# Designing a nanobody against a UBP-type domain-containing protein

The target was a UBP-type domain-containing protein, possibly just one domain of it.

Target sequence: MIKADCVHVSTVREVAPRSEVCEACAREGSTSLALRVCMECGHVGCCDSSPKRHARRHFEETGHPIIIPLVENPNWRWCYIDDTYI

Starting nanobody, numbered sequentially along the chain: EVQLVESGGRLVRTGGSLRLSCAASGFTSSIKDMGWFRQAPGKEREVVAAINIRSGSTWHADFVKGRFTISRDNAKNTVYLQMNSLKPEDTAVYYCAANLIPRPGFEFDYWGQGTQVTVSS

The two are predicted to dock like this:
């Protein structure tokens, strides 16, 4: 079976994380368990195991589909549209 | 309720090969992601590989890249871990894990009981 490549990798930019924390969690007083970086704009949001899931909410609001972990171990990229690692 | 049962772990020599199987039962049509983890004595559990069940997209940790391959047989509701070029440091209990919703970060809700792999010199 030929696996389709994720076309959304074209949206990845050379961006720096815009914050060292999930700023939405800081404003709301919510807990961040792990942090994700949007590879289109540098937004930093909390992971899906965090109560507020701000990284996923950012995808839902902007359509920016590619994230990486703020910490590089293990190193991975995820596409929210394809729901898989790329 | 999803249940996962690993099999295939055994003693092998350095350089050898082994295939692990993870049979899923219960609400298997709802399983979206699966993965393999391992835990050596006295060490933390670490992710080895993951697969999106519908798309077949895979991820492999750098320490196994080129040696281990995750795969799925949809007809059998089974995922495999093909392990080649085994080293003593691959000795561990290997766990299968699954999610009903794909999500990043290797965060899995369902776990098997594990199968022991021992690699001798």
């Amino acid at each position: 079976m030929i696996k389709a490549d994720c076309v959304h990798v074209s949206t990845v930019r050379e961006v720096a994380p815009r914050s060292e924390v999930c700023e939405a969690c800081a404003r709301e007083g919510s807990t961040s368990l792990a942090l994700r970086v949007c590879m289109e704009c540098g937004h930093v949001g909390c992971c899906d195991s965090s109560p507020k899931r701000h990284a996923r909410r950012h995808f839902e609001e902007t359509g920016h589909p590619i994230i990486i972990p703020l910490v590089e171990n293990p190193n991975w990229r995820w596409c929210y549209i394809d729901d898989t690692y790329i | 309720e999803v249940q996962l049962v690993e099999s295939g772990g055994r003693l092998v020599r350095t350089g050898g090969s082994l295939r692990l199987s993870c049979a899923a039962s219960g609400f298997t049509s709802s399983i979206k992601d699966m993965g393999w983890f391992r835990q050596a004595p006295g060490k933390e559990r670490e992710v080895v590989a993951a697969i999106n069940i519908r798309s077949g997209s895979t991820w492999h940790a750098d320490f196994v890249k080129g040696r281990f391959t995750i795969s799925r047989d949809n007809a059998k509701n089974t995922v495999y871990l093909q392990m080649n070029s085994l080293k003593p440091e691959d000795t561990a209990v290997y766990y299968c894990a699954a999610n009903l919703i794909p999500r990043p970060g290797f965060e899995f809700d369902y776990w098997g009981q594990g199968t022991q792999v021992t690699v001798s010199s």

All structures and effects on binding were computed predictions rather than measurements.

## The CDR2 contacts

Trial 1 introduced W59Y in the binder's CDR2, a mutation expected to hurt binding. Trp59 had rested against target Pro74, Trp76 and Tyr85, whereas tyrosine reached only Tyr85, and binder Phe106 also lost its contact with Pro74. The smaller ring probably covered too little of this nonpolar patch. The starting design remained the current lead.

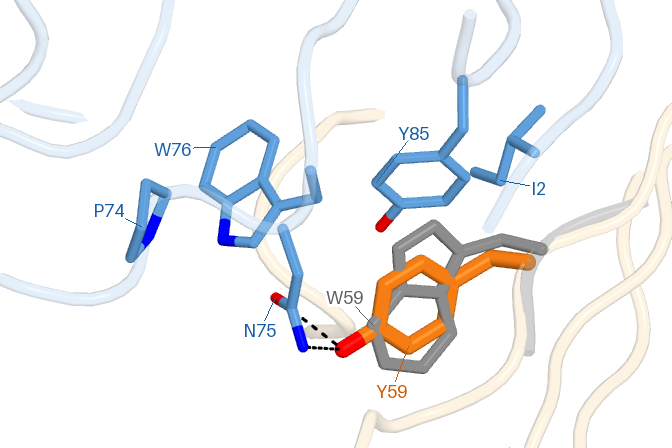
W59Y, with the old side chain in gray, the new one in orange, and target residues including Pro74, Trp76 and Tyr85 in blue. Dashes in these pictures mark polar contacts in a single prediction; the text counts only contacts that most of the models share.

In trial 2, T58E was expected to make little difference. Binder Thr58 only grazed target Lys3, and glutamate formed no lasting contact despite its complementary charge. The mutation was not kept.

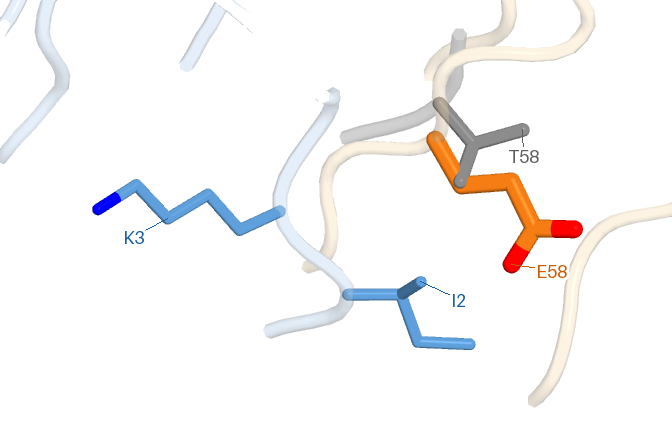
T58E beside target Ile2 and Lys3.

Trial 3 tested N52M, which was expected to help. Binder Asn52 had touched target Thr84 and hydrogen-bonded to the backbone of Asp83. Methionine gave up that bond but lay against Trp78, Thr84 and Tyr85. Its flexible, nonpolar side chain suits aromatic surfaces, and the wider packing plausibly outweighed the lost bond. This variant became the current lead.

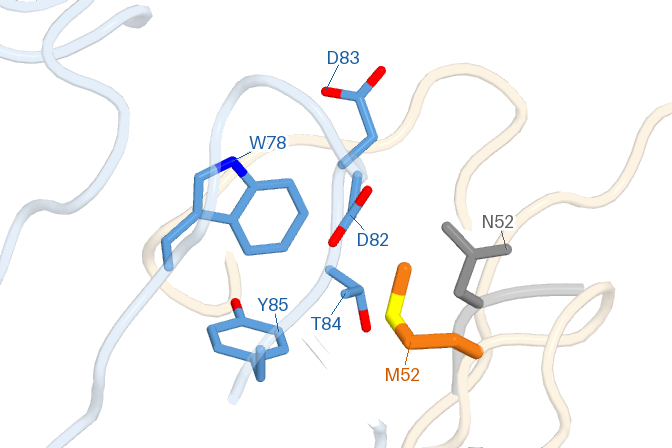
N52M with target Trp78, Asp83, Thr84 and Tyr85.

At the same position, M52H in trial 4 was expected to hurt. Histidine lost methionine's packing and merely brushed target Asp83 and Thr84. Together with the asparagine result, this suggested that the site preferred a pliable hydrophobic group to a polar one, and Met52 stayed.

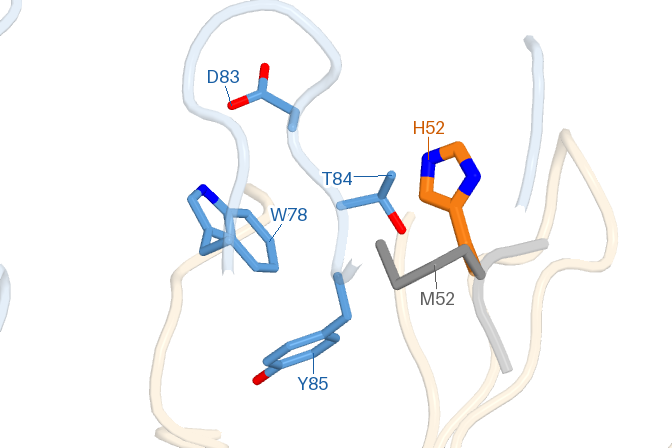
M52H near target Trp78, Asp83, Thr84 and Tyr85.

Trial 5 repeated W59Y, now alongside Met52, and it was again expected to hurt. In this background Trp59 leaned on target Pro74, while tyrosine made only glancing contact with Asn75 and Trp76. The broader indole ring appeared to reach the target better in both settings and was retained.

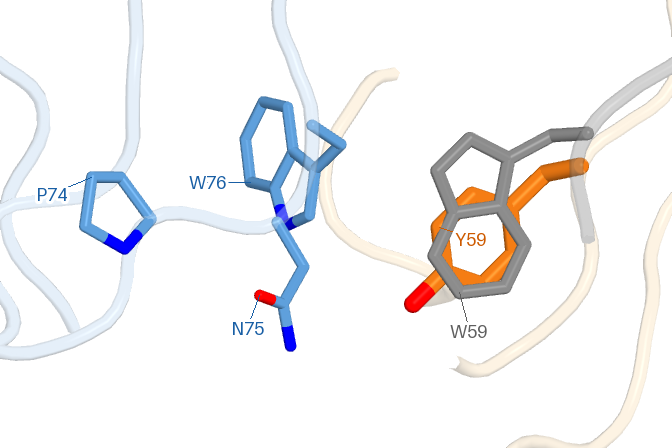
W59Y beside target Pro74, Asn75 and Trp76.

## CDR3 and the target's aromatic residues

Trial 6 moved to CDR3 with G105L, which was expected to hurt severely. The backbone of binder Gly105 had hydrogen-bonded to target Tyr85, but the leucine variant could not be placed reliably on the target. Glycine needs little room and allows unusual backbone angles, so leucine may have crowded the interface or bent the loop. It was discarded.

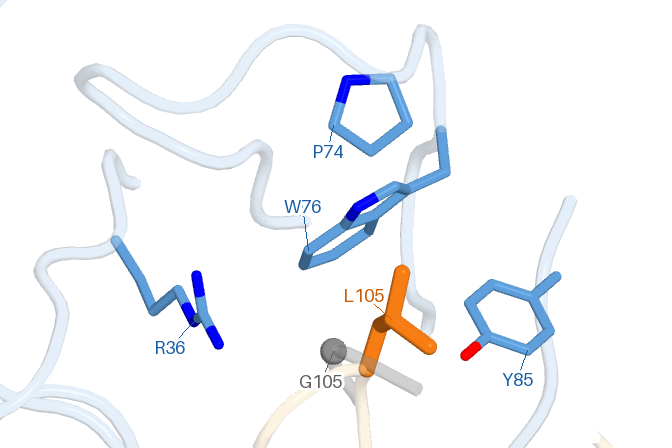
G105L with target Arg36, Pro74, Trp76 and Tyr85.

P104M, in trial 7, was also expected to hurt badly. Binder Pro104 had nestled against target Ile67, Trp76 and Trp78, and with methionine no trustworthy binding arrangement emerged. Hydrophobicity alone seemed insufficient, perhaps because proline's ring also held the loop in shape. The current lead was unchanged.

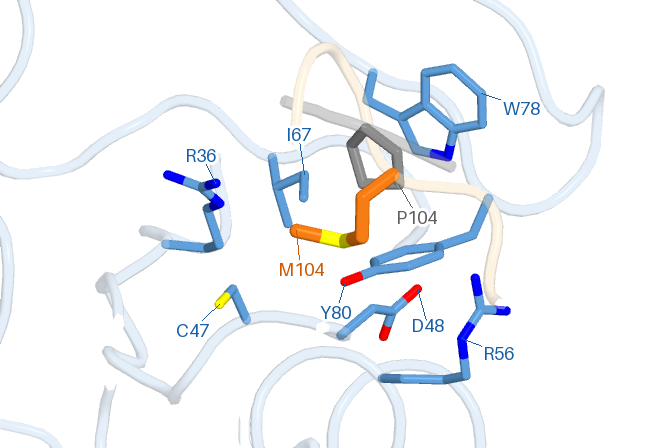
P104M among target Arg36, Ile67, Trp78 and Tyr80.

Trial 8 tried P104W, and the expected harm was again large. Tryptophan could in principle stack on the target tryptophans that proline had touched, yet the modelled complex was too uncertain to assign contacts. As with methionine, added bulk and lost backbone restraint were plausible causes, and Pro104 stayed.

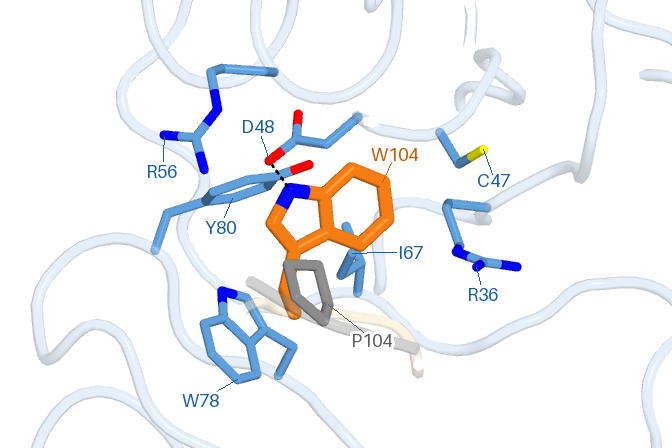
P104W among target Arg36, Ile67, Trp78 and Tyr80.

In trial 9, F106Y was expected to hurt greatly. Binder Phe106 had sat against target Pro74, Trp76 and Tyr85, with its backbone hydrogen-bonded to Tyr85. One added hydroxyl left the binder without a dependable position, possibly because that group found neither room nor a polar partner. Phenylalanine was retained.

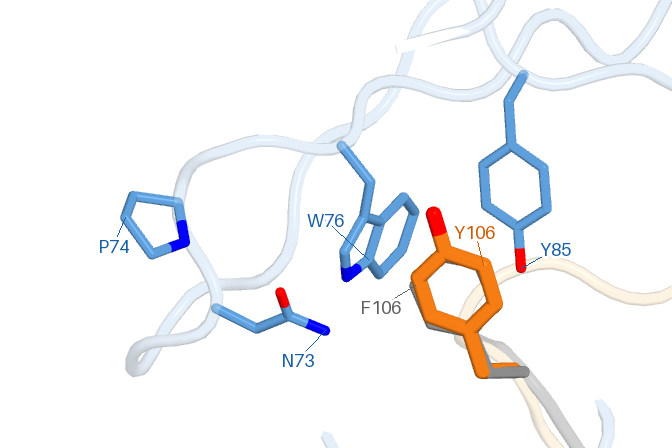
F106Y beside target Asn73, Pro74, Trp76 and Tyr85.

Trial 10 made P102W, a change expected to help. Binder Trp102 preserved proline's contacts with target Trp78 and Asp83 and added a hydrogen bond to Asp83. Tryptophan offers both a broad surface and NH donors, which proline lacks.

Its neighbours also changed: binder Arg103 gained contact with target Ser49, and binder Pro104 left target Ile67 while forming a backbone hydrogen bond to target Arg36. The benefit may therefore have come partly from the loop settling differently. The design with Met52 and Trp102 became the current lead.

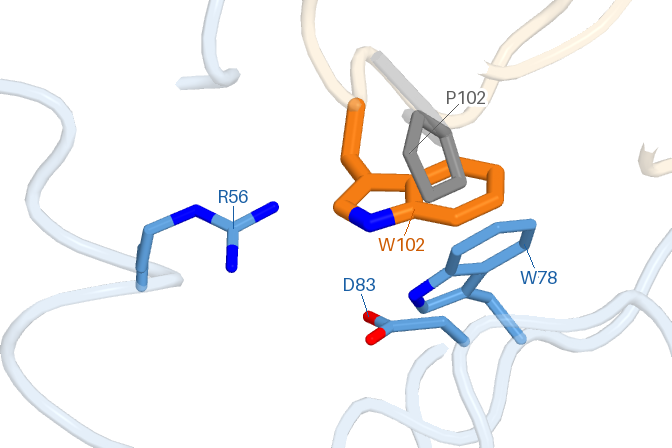
P102W with target Arg56, Trp78 and Asp83.

P104R followed in trial 11 and was expected to hurt sharply. Proline had been touching target Trp76 and Trp78 and bonding to Arg36, but the arginine variant had no reliable fit. A charge near Arg36 may have been unwelcome, although the loss of a compact, rigid ring better explained why methionine and tryptophan had also fared poorly. The mutation was dropped.

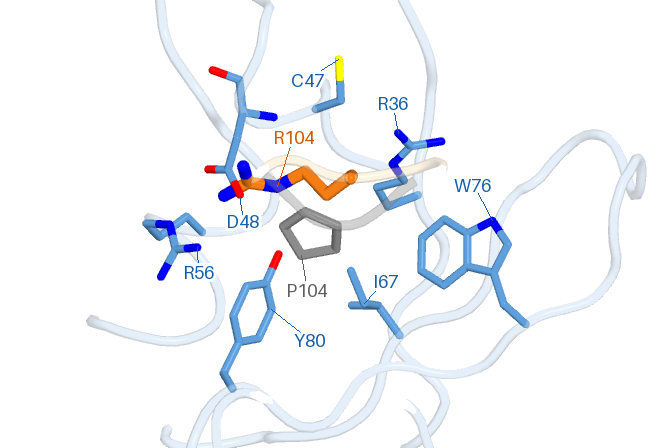
P104R laid onto the earlier design's pose, near target Arg36, Asp48, Ile67 and Trp76.

Trial 12 revisited F106Y with Trp102 present, and it was still expected to hurt severely. Phenylalanine's contacts with target Pro74, Trp76 and Tyr85 again gave way to an uncertain complex. The change at position 102 had apparently done nothing to accommodate the hydroxyl, so Phe106 remained.

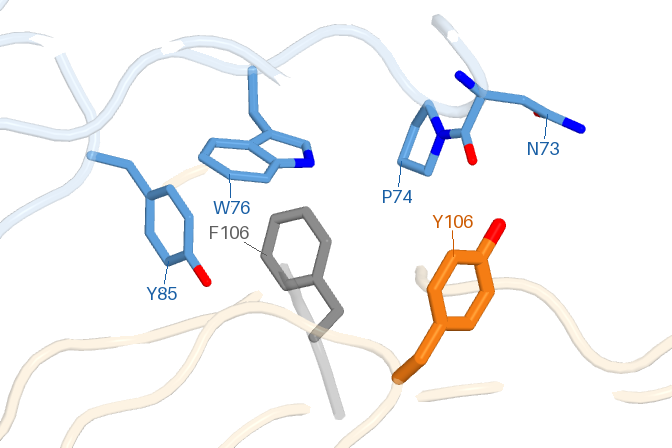
F106Y overlaid on the earlier design's pose, with target Asn73, Pro74, Trp76 and Tyr85.

With F106L in trial 13, the expected damage was likewise large. Leucine offered nonpolar character to the same patch, but no credible binding geometry resulted, and it was set aside. Taken with tyrosine, this suggested a need for a flat aromatic ring without a polar tip.

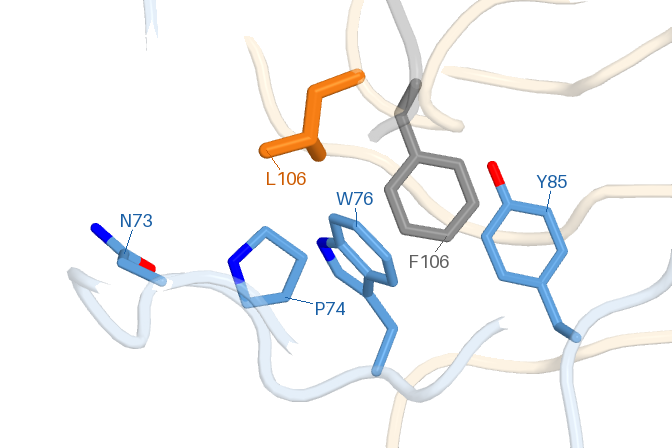
F106L placed on the earlier design's pose, beside target Asn73, Pro74, Trp76 and Tyr85.

Trial 14 returned to G105L, which was once more expected to hurt badly. Glycine still made its backbone bond to target Tyr85 in the current lead, whereas the leucine variant's placement was unresolved. The presumed limit on space or backbone shape had persisted, and glycine stayed.

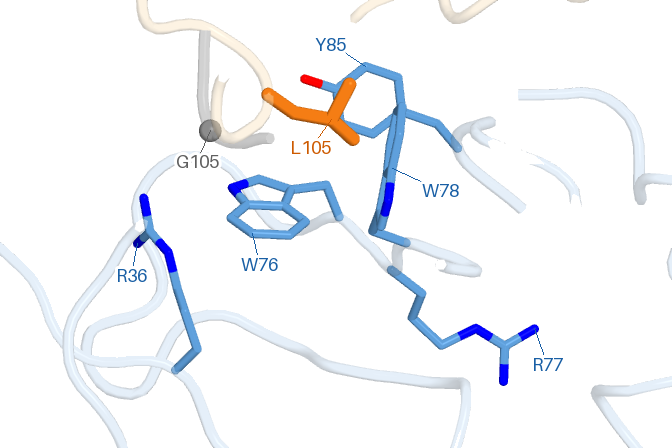
G105L laid onto the earlier design's pose, with target Arg36, Trp76, Trp78 and Tyr85.

Retested in trial 15, P104M was expected to hurt greatly. Proline's packing against target Trp76 and Trp78 and its bond to Arg36 had no dependable counterpart in the variant. Proline was kept, its shape seeming to matter with or without the earlier Ile67 contact.

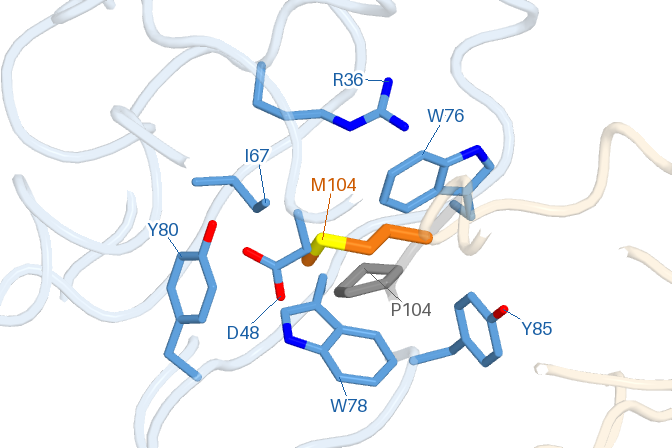
P104M near target Arg36, Ile67, Trp76 and Trp78.

## CDR3 and the target's aspartates

Trial 16 introduced I101R, and this was expected to help. Binder Ile101 had made no persistent contact, while arginine hydrogen-bonded to the backbone of target Asp48. Its length and hydrogen-bond donors probably let it use a polar site unavailable to isoleucine. Despite the opposite charges, the modelled contact was not a salt bridge. Binder Arg103 lost its packing against target Ser49, but the variant became the current lead.

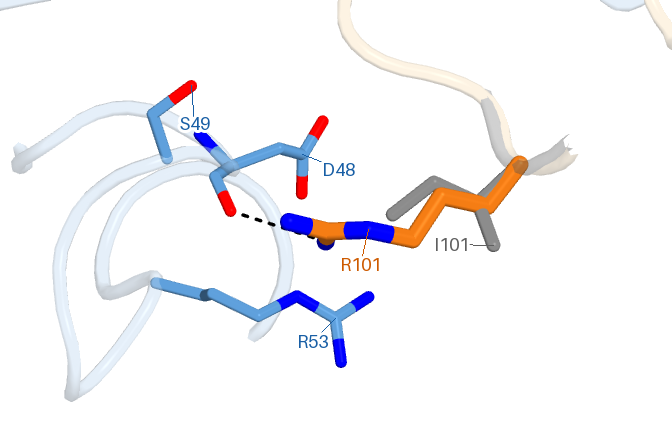
I101R beside target Asp48, Ser49 and Arg53.

In trial 17, the reversion W102P was expected to hurt. Proline still touched target Trp78 and Asp83, but the hydrogen bond to Asp83 vanished. So did those from binder Arg101, Arg103 and Pro104 to target Asp48, Ser49 and Arg36, respectively. Renewed packing of binder Trp59 against target Trp76, and of binder Pro104 against target Ile67, did not compensate. Trp102 thus appeared to support bonding along the loop and was retained.

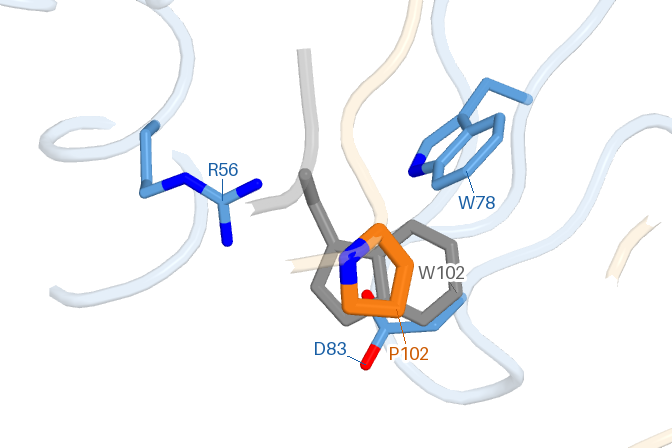
W102P with target Arg56, Trp78 and Asp83.

## The interface as a whole

The best design carried N52M/I101R/P102W. It was predicted to bind far better than the starting nanobody, and its interface was modelled with confidence.

Final sequence: EVQLVESGGRLVRTGGSLRLSCAASGFTSSIKDMGWFRQAPGKEREVVAAIMIRSGSTWHADFVKGRFTISRDNAKNTVYLQMNSLKPEDTAVYYCAANLRWRPGFEFDYWGQGTQVTVSS

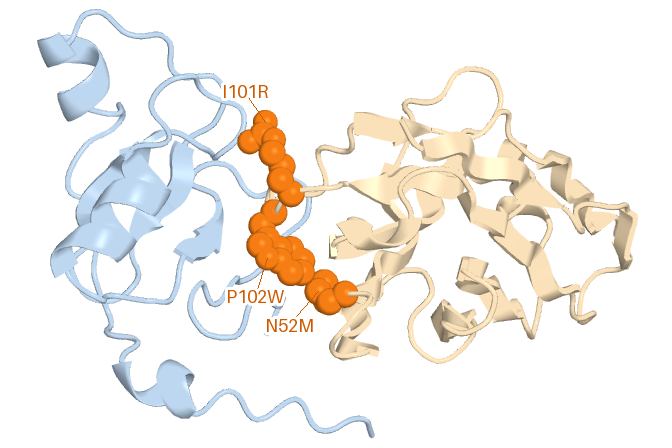
The whole final complex, with the target in pale blue, the binder in pale orange, and side chains that differ from the start as orange spheres.

The predictions favored a binder that covered the target's Pro74, Trp76, Trp78 and Tyr85 with closely fitting nonpolar groups. In CDR3, this meant a compact proline at 104, glycine at 105 and phenylalanine at 106, whose backbones also bonded to target Arg36 or Tyr85. In CDR2, it meant a flexible, hydrophobic methionine at 52 and a broad tryptophan at 59, with binder framework residue Val47 also touching target Pro74.

Around that patch, the models favored side chains that could reach polar partners: tryptophan at 102 for target Asp83, and arginine at 101 for the backbone of target Asp48. Binder Arg103 and Glu107 both hydrogen-bonded to target Ser49, and Glu107 formed a salt bridge with target Arg36, although neither position was tested by mutation.

The predictions argued most strongly against larger residues at 104 or 105, and against tyrosine or leucine at 106. They also disfavored asparagine or histidine at 52, tyrosine at 59 and proline at 102, while a negative charge at 58 offered no clear benefit.